Fitting a nanobody to Chemosensory protein B 38b

A binder at this site had to cover exposed hydrophobic side chains while finding partners for the backbone groups, amides and charges around them, many of them on loops. The target was Chemosensory protein B 38b, from the melanogaster group, and the binder was a nanobody. All structures and outcomes here reflect a prediction model's view of the interface, not laboratory measurements.

Target sequence: MIRGLVILVLALANTWATDYNALIDDEGIYVKCSEAPAGTLGPRDVFNIDNMVMHMEPEGIYVSGNMTVKLNFLPSDRISARFSVMHYERGSWQPTMFNLHSPNFCEVMFDEDQYWFKYWFRYIRNKEEIREKCLKVKDTVLVYDEFLMVLHLENVNTSNLQGRYKAVITLEAFDEHNVRRPSSLCVEIRGDLERVT

Starting nanobody: EVQLVESGGGLVQPGGSLTLSCAASGFTFSKANLAWYRQAPGKKRELVAFIDTDGITFYMDSVKGRFTISRDNAKNSVYLQMNSLRAEDTAVYYCAAKPQSTLHVSWGQGTLVTVSS

In silico complex, binder last:
């Protein structure tokens, strides 16, 4: 979950004309969204991350450990995910076209063509258990062997991406009648993109 | 080769309306996010409106309620309906596409919209 937010920011990066470094804020990647509706959950309400280890290096973030699901949903519940990048400009957060909606996230969590897989879910050791349970079974442990999340954006072909950004990830659960459960998650990762000369 | 061709720009009076069109080719249109950006002289290119593959839309605050983005997957086209135009809407408007499977954004050549005050 939390690594998916950093990966989404980094996934802005491939095959463009100018290189950028992504600099993540010191609050890290376990931050509840600041502008969410009342009752919205933060990452620590949905996951126990006490056993996740993150170590920042110049080449990126080394991540390992265990992330445990804290909430319970029915097997028939549908998890909807939205991944958005916002740009801070003129005193407010502005949307970008980097917006992804997956209305049935559990069915595509391990789709090898998706950025969330390439940068986060790929590194789950117990993938078959998580494929079956998704994020729906309390006390399920997502086991991560150590891997490197690269914070370097290569070959960016737009005019200038330098600036302040946030990645916003929203998860919502719906029952089999499409009624939204009250347990909506919003996670926010803030940082900067700096041009590499 | 990916191509995005904008049309419909021109001169319009304040309070007027204009429809921009963008014809796309060279990629699976129905699986791409589509957007209109604009760039005024001396300013950064900024996102005006965005529409995803599910038809979910976003608008910058200054155009919300005045502009409408839409897509027609059968015609491989994206549109921007601009109503209640203001002098500050004067800019070159660009069509942009980002397929869901890639991070690469493809750009059109732009169409000029001038709102005289």
């Amino acid at each position: 979950m939390i690594r998916g937010l950093v990966i989404l920011v980094l996934a802005l990066a491939n095959t463009w004309a100018t290189d950028y470094n992504a600099l993540i804020d010191d609050e890290g990647i376990y931050v509840k969204c600041s502008e969410a509706p009342a009752g919205t959950l933060g990452p620590r309400d949905v996951f126990n991350i006490d056993n996740m280890v993150m170590h920042m290096e110049p080449e990126g973030i080394y991540v390992s450990g265990n992330m445990t699901v804290k909430l319970n949903f029915l097997p028939s519940d549908r998890i909807s995910a939205r991944f958005s990048v916002m740009h801070y400009e003129r005193g407010s957060w502005q949307p970008t076209m980097f917006n992804l909606h997956s209305p049935n996230f559990c069915e595509v969590m391990f789709d090898e063509d998706q950025y969330w897989f390439k940068y986060w879910f790929r590194y789950i050791r117990n993938k078959e258990e998580i494929r079956e349970k998704c994020l729906k079974v309390k006390d399920t442990v997502l086991v991560y062997d150590e891997f490197l999340m690269v914070l370097h954006l290569e070959n960016v072909n737009t005019s200038n991406l330098q600036g302040r950004y946030k990645a916003v990830i929203t998860l919502e659960a719906f029952d089999e009648h499409n009624v939204r459960r009250p347990s909506s998650l919003c996670v926010e990762i803030r940082g900067d993109l700096e041009r590499v000369t | 080769e990916v191509q995005l061709v904008e049309s419909g720009g021109g001169l319009v009076q304040p309070g007027g309306s204009l429809t921009l069109s963008c014809a796309a080719s060279g990629f699976t249109f129905s699986k791409a996010n589509l957007a209109w950006y604009r760039q005024a002289p001396g300013k950064k290119r900024e996102l005006v409106a965005f529409i995803d593959t599910d038809g979910i839309t976003f608008y910058m605050d200054s155009v919300k309620g005045r502009f409408t983005i839409s897509r027609d997957n059968a015609k491989n086209s994206v549109y921007l309906q601009m109503n209640s135009l203001r002098a500050e809407d004067t800019a070159v408007y660009y069509c942009a596409a980002k397929p869901q499977s890639t991070l690469h954004v493809s750009w059109g050549q732009g169409t000029l919209v001038t709102v005289s005050s």

Numbering is sequential along each chain, not by an antibody scheme. Replacements were always in the binder, and each candidate was compared with the current lead, initially the starting nanobody.

The first candidate carried H104N in CDR3, and was predicted to bind better. The histidine had touched and hydrogen-bonded to target N157. Asparagine stayed against that residue and bonded to the backbone of both target N155 and N157, suggesting that a compact amide suited this loop. The pose also shifted: binder D54 gained a salt bridge to target R82, while binder L47 left target T96. This became the current lead.

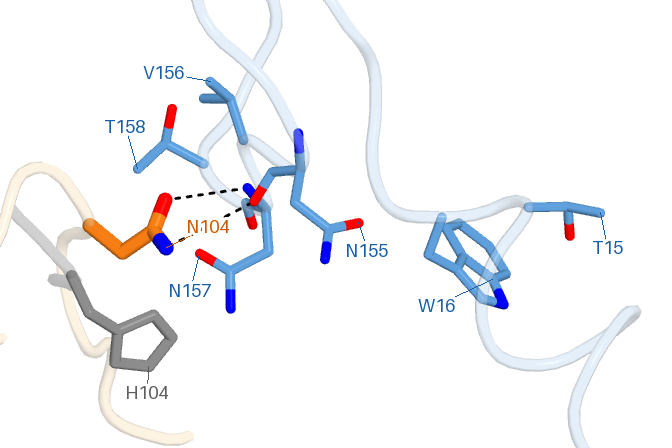
H104N beside target N155, V156, N157 and T158, with the old side chain gray, the new one orange and target residues blue. In every panel, a dashed line is a polar contact in that particular model; some don't hold up in repeat predictions, and the text doesn't count them.

V105F, next along CDR3, was computed to enhance affinity. Valine had rested against target M97 and T158. Phenylalanine kept both, reached target F98 and used its backbone to hydrogen-bond to target N157. The larger ring probably covered the hydrophobic patch more fully, although contacts also rearranged around binder F50. The replacement was kept.

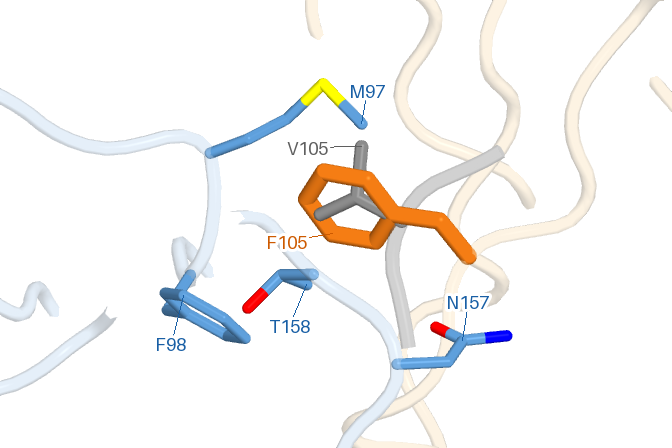
V105F with target M97, F98, N157 and T158.

With N33Y in CDR1, predicted binding worsened greatly. Asparagine had hydrogen-bonded to the backbone of target M97 and N99 while lying against M97. The tyrosine candidate could not be placed reliably, so its contacts were unknown. A bulky ring probably could not stand in for a short amide so near the target's main chain. The lead kept N33.

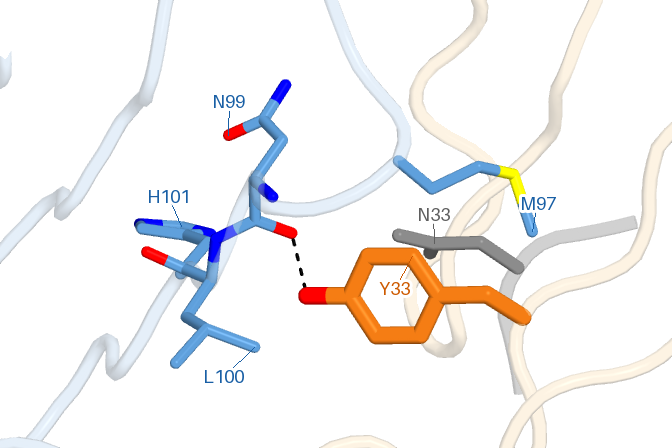
N33Y with target M97, N99, L100 and H101.

Given F50L in CDR2, the nanobody was expected to bind about as well as before. The ring had spanned target P95, T96 and M97, whereas leucine reached only M97. Binder Y37 regained contact with that methionine, perhaps compensating, while binder D52 lost a hydrogen bond to target N99. A sizeable aliphatic group seemed adequate, but the lead retained F50.

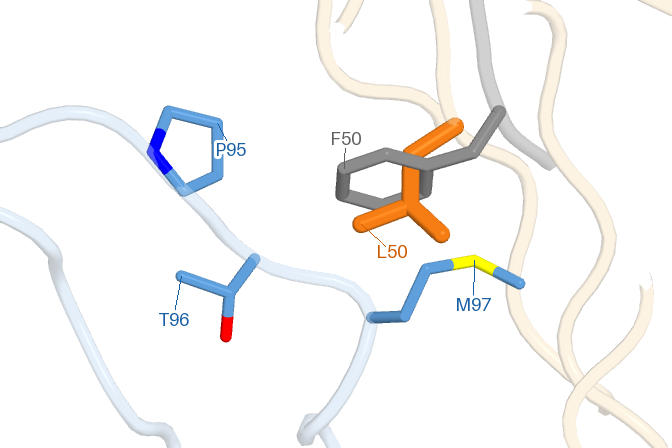
F50L with target P95, T96 and M97.

The pairing of L34M in CDR1 and T102R in CDR3 was modelled as affinity-enhancing. Binder position 34 only grazed target M97 in either form. Threonine 102 had scarcely reached target Y115, while arginine hydrogen-bonded to it through its own backbone, so any benefit there may have come from loop placement more than charge. Binder D61 also gained a salt bridge to target R90. Both replacements were carried forward, their separate contributions unknown.

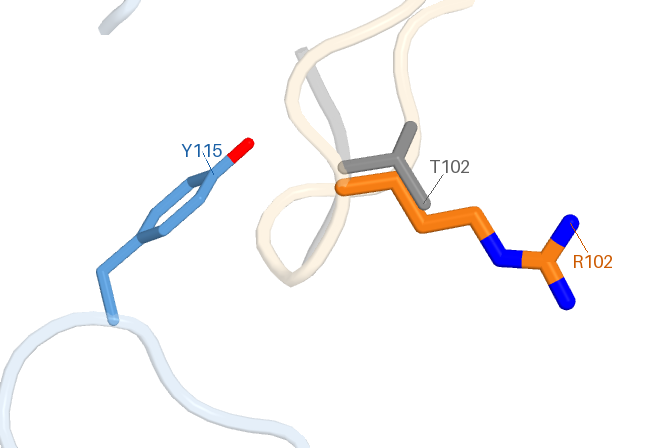
T102R with target Y115.

Predicted binding fell sharply with D54T in CDR2 plus A97V and F105T in CDR3. No dependable pose emerged. The candidate gave up the carboxylate that had engaged target R82 and H101, along with the ring covering target M97, F98 and T158. It also enlarged an alanine that had only brushed target M97. Any of these could have contributed, and none was kept.

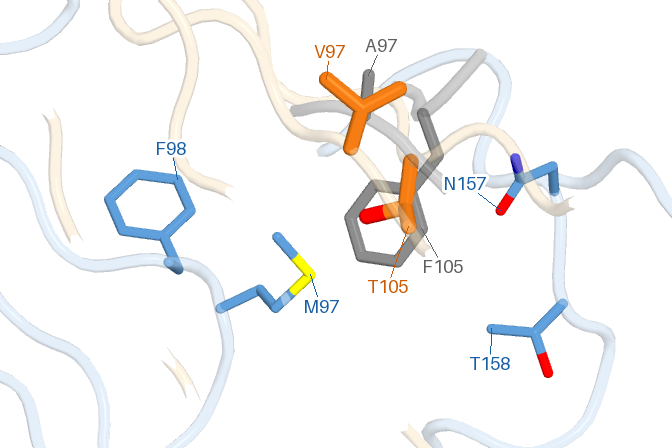
F105T and A97V with target M97, F98, N157 and T158.

With S101G in CDR3, the next candidate was expected to bind much like the current lead. Serine had leaned on target D113, while glycine instead made a backbone hydrogen bond to K118 on a target helix. This looked like an even trade, and the lead stayed unchanged.

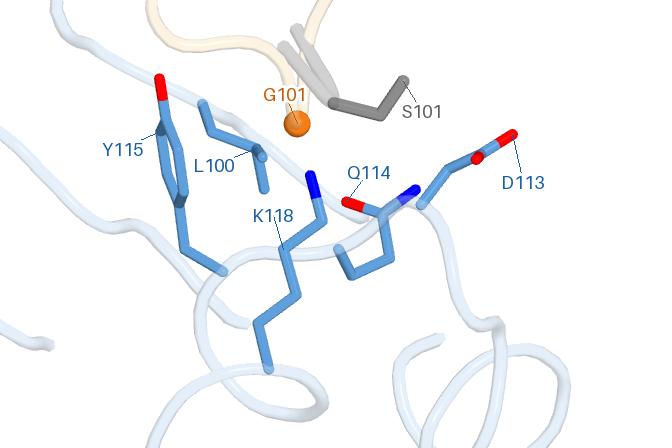
S101G with target D113, Q114, Y115 and K118.

F58Y in CDR2 was computed to be roughly affinity-neutral. Either ring lay against target P95, and the added hydroxyl hydrogen-bonded to target Q94. Meanwhile, binder D61 lost its salt bridge to target R90. That loss, or the cost of taking the hydroxyl out of water, may have cancelled the gain. The lead kept F58.

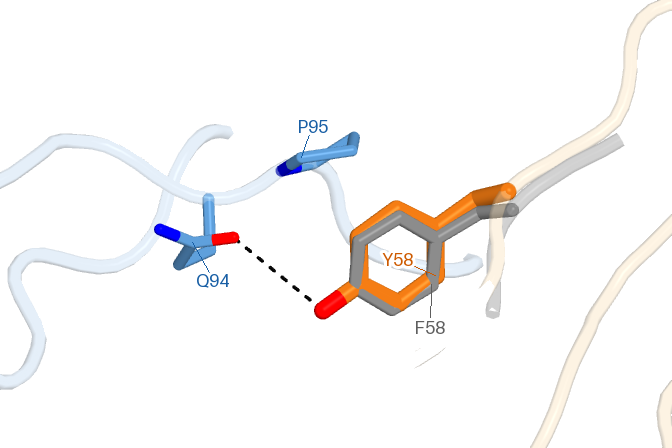
F58Y with target Q94 and P95.

Modelled binding became far worse with F58G in CDR2 plus L103P and N104R in CDR3, and the complex had no trustworthy arrangement. Glycine removed the ring beside target P95. Proline, which restricts the backbone and lacks an amide hydrogen, replaced a leucine that had contacted target F98, Y115 and L153. A long arginine replaced the amide bonded to the backbone of target N155 and N157. Each was a plausible cause, and all were discarded.

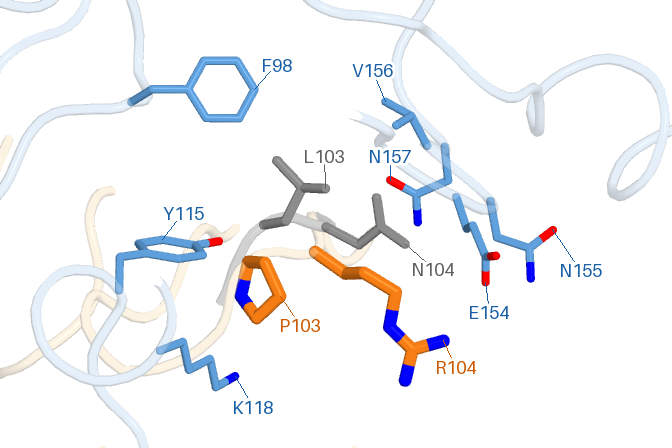
L103P and N104R laid onto the earlier design's pose, with target F98, Y115, N155 and N157.

Given T57P in CDR2 with K98L and S101G in CDR3, the binder was predicted to bind better. Its position 57 made no persistent target contact before or after. Leucine met target M97 and F98 as lysine had, but without bringing a charge near them. Glycine again exchanged contact with target D113 for a backbone bond to target K118, while binder L103 loosened its hold on target F98 and Y115. Since S101G alone had been neutral, the gain probably involved the other replacements or the combination. All three entered the lead.

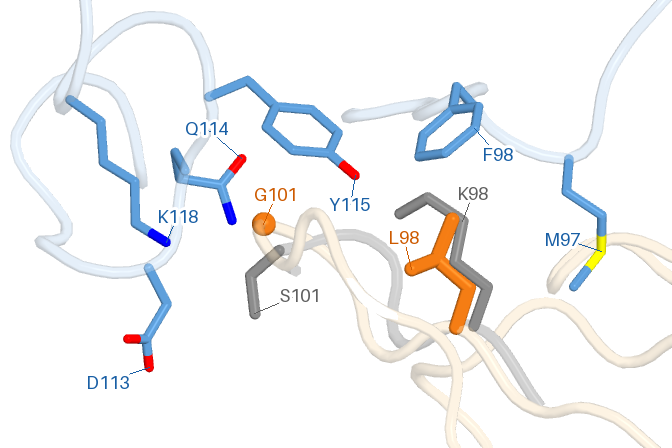
K98L and S101G with target M97, F98, D113 and K118.

The CDR3 combination A96V, L98M and Q100Y was modelled as strongly affinity-reducing. Valine pressed on target M97, which alanine had only skimmed. Methionine kept leucine's partners and added target Y115, and tyrosine kept glutamine's contact with target L100 and added Q114. The salt bridge to target R82 passed from binder D54 to D52. These contacts did not explain so large a drop, though crowding was possible. The lead was unchanged.

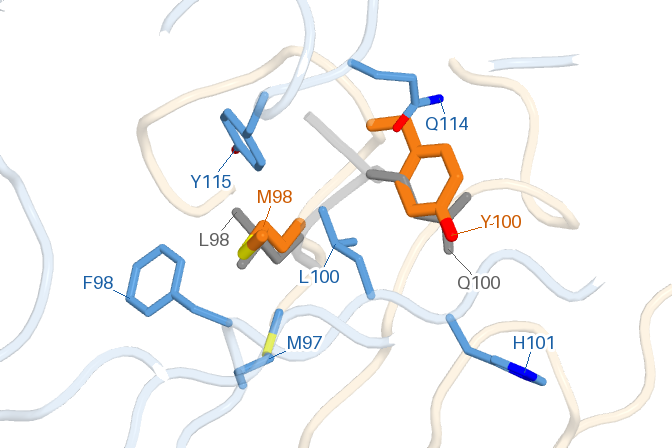
Q100Y and L98M with target M97, F98, L100, Q114 and Y115.

Predicted binding held about level with F58Y in CDR2 plus P99R and F105L in CDR3. Tyrosine preserved the contact with target P95, and arginine brushed target Y115 where proline had lacked a regular partner. Leucine lost target F98 but retained M97, T158 and the hydrogen bond to N157. New contacts from binder Y37 to target M97 and from binder Q100 to target D113 may have made up the difference. None of the replacements was adopted.

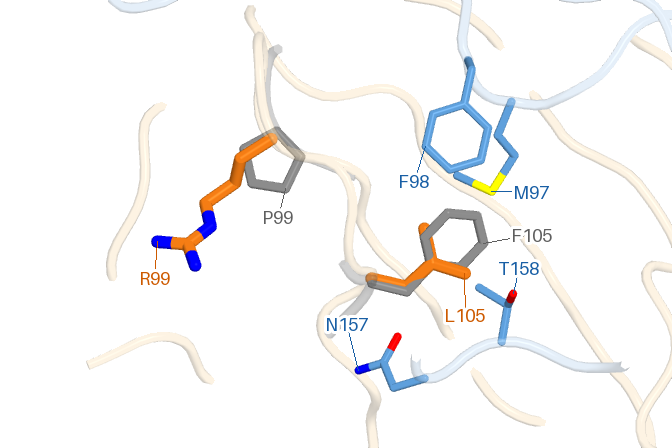
F105L and P99R with target M97, F98, N157 and T158.

A candidate bearing G101N and F105A in CDR3 was expected to bind worse. The backbone bond from binder position 101 moved from target K118 to Y115. Alanine kept only a faint touch on target T158, giving up M97, F98 and the bond to N157. The pose shifted, and binder D54 lost its salt bridge to target R82. Removing the ring was a likely cause, though not isolated here, and the current lead stood.

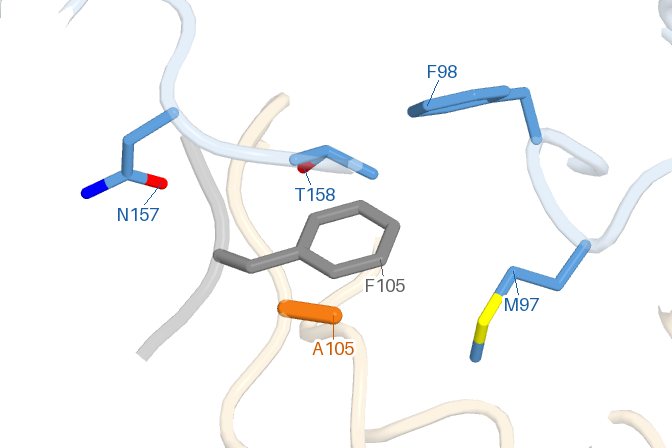
F105A with target M97, F98, N157 and T158.

F105V alone, restoring the original CDR3 residue, was computed to reduce affinity. Valine retained target T158 but lost M97, F98 and the hydrogen bond to N157. Binder Y37 picked up target M97 and binder D52 paired with target R82, apparently without making up the loss. This mirrored the earlier V105F result and supported the idea that the position needed reach. Phenylalanine stayed.

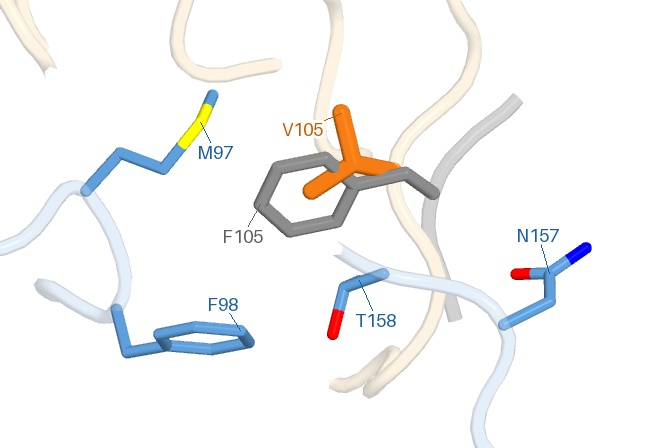
F105V with target M97, F98, N157 and T158.

Modelled binding worsened with F50Y in CDR2 and F105L in CDR3. Tyrosine stayed on target T96 and M97 and bonded to the T96 backbone, but lost P95. Leucine kept target M97 and the bond to N157 while losing F98 and T158. A new polar bond seemingly did not repay the reduced coverage. F105L had also appeared in a neutral candidate, so it could not simply take the blame. Neither replacement was kept.

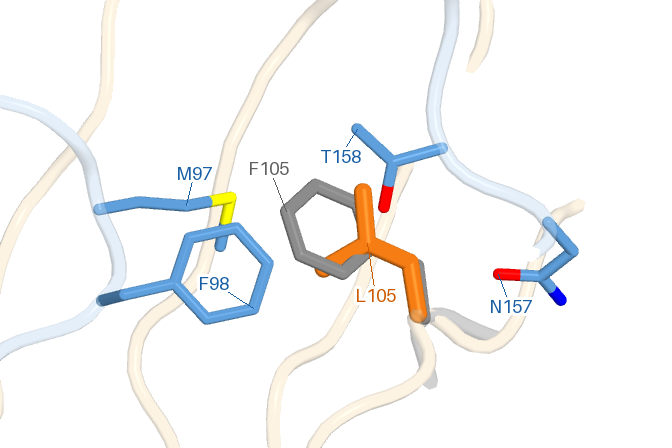
F105L with target M97, F98, N157 and T158.

With P99Q and L103I in CDR3, the nanobody was predicted to bind better. Glutamine lightly touched target Y115, where proline had made no lasting contact. Isoleucine, like leucine, only skirted target F98, Y115 and Y119, and it traded glancing contacts with target L153 and T158 for V156. Such faint contacts left the gain unexplained, although altered loop flexibility was a possibility. Both replacements joined the lead.

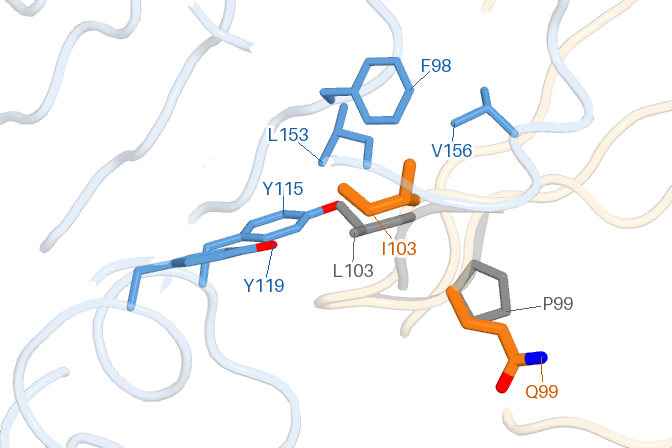
L103I and P99Q with target F98, Y115, Y119, L153 and V156.

K31H in CDR1 with F50T and F58V in CDR2 was computed to reduce affinity greatly. Lysine had formed a salt bridge with target D113, whereas the shorter, usually uncharged histidine found no stable partner. Threonine retained target M97 but lost P95 and T96, and valine still met target P95. Losing a charge pair while shrinking two rings probably weakened separate parts of the interface. The set was dropped.

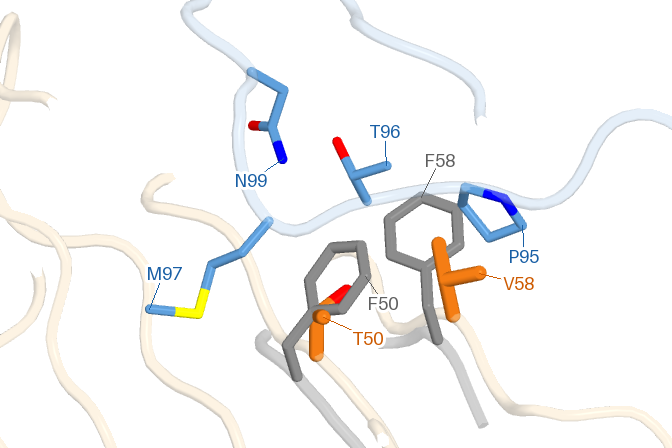
F50T and F58V with target P95, T96, M97 and N99.

When the CDR3 pair G101N and F105A was tried on the updated lead, predicted binding worsened severely. Glycine's backbone had bonded to target K118 and the backbone of target D113, while asparagine bonded only to the latter. Alanine again surrendered target M97, F98 and N157. Binder D54 lost target R82 to binder D52, and binder Q100 came away from target L100. The larger penalty this time suggested that the surrounding loop influenced the pair's cost. The lead was retained.

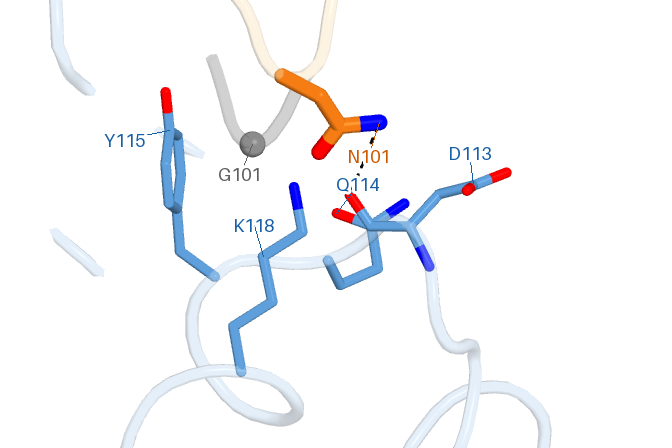
G101N with target D113, Q114, Y115 and K118.

The best design overall was the lead established by P99Q and L103I, which also carried L34M, T57P, K98L, S101G, T102R, H104N and V105F. It was predicted to bind far better than the starting nanobody, with a confidently modelled interface.

Final sequence: EVQLVESGGGLVQPGGSLTLSCAASGFTFSKANMAWYRQAPGKKRELVAFIDTDGIPFYMDSVKGRFTISRDNAKNSVYLQMNSLRAEDTAVYYCAALQQGRINFSWGQGTLVTVSS

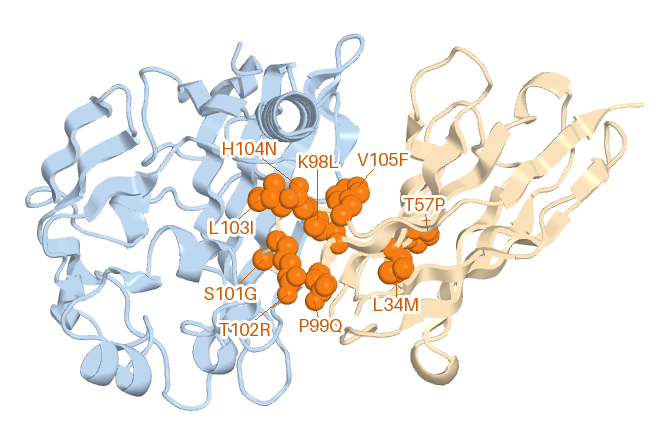
The whole final complex, with the target pale blue, the binder pale orange and side chains that differ from the start as orange spheres.

The predictions favored hydrophobic coverage of the target stretch from P95 to F98. Phenylalanine at binder position 105 had the clearest support, having been tested alone in both directions. Binder L98 shared target M97 and F98 with it, and binder A35 also met M97. Binder F50 and F58 covered the target P95 end, where leucine at 50 or tyrosine at 58 was tolerated without benefit.

Around that patch, the predictions favored short amides at binder positions 33 and 104 to bond with the target's backbone. The best design also paired binder K31 with target D113 and binder D54 with target R82, and used the backbone of binder G101 and R102 to engage target D113, K118 and Y115, though the support for these came from combined replacements. The changes to avoid were a bulky ring at binder position 33, a small side chain at 105, and combinations that removed the charge pairs or added bulk at 96 and 100. Extra contacts alone did not reliably improve predicted binding.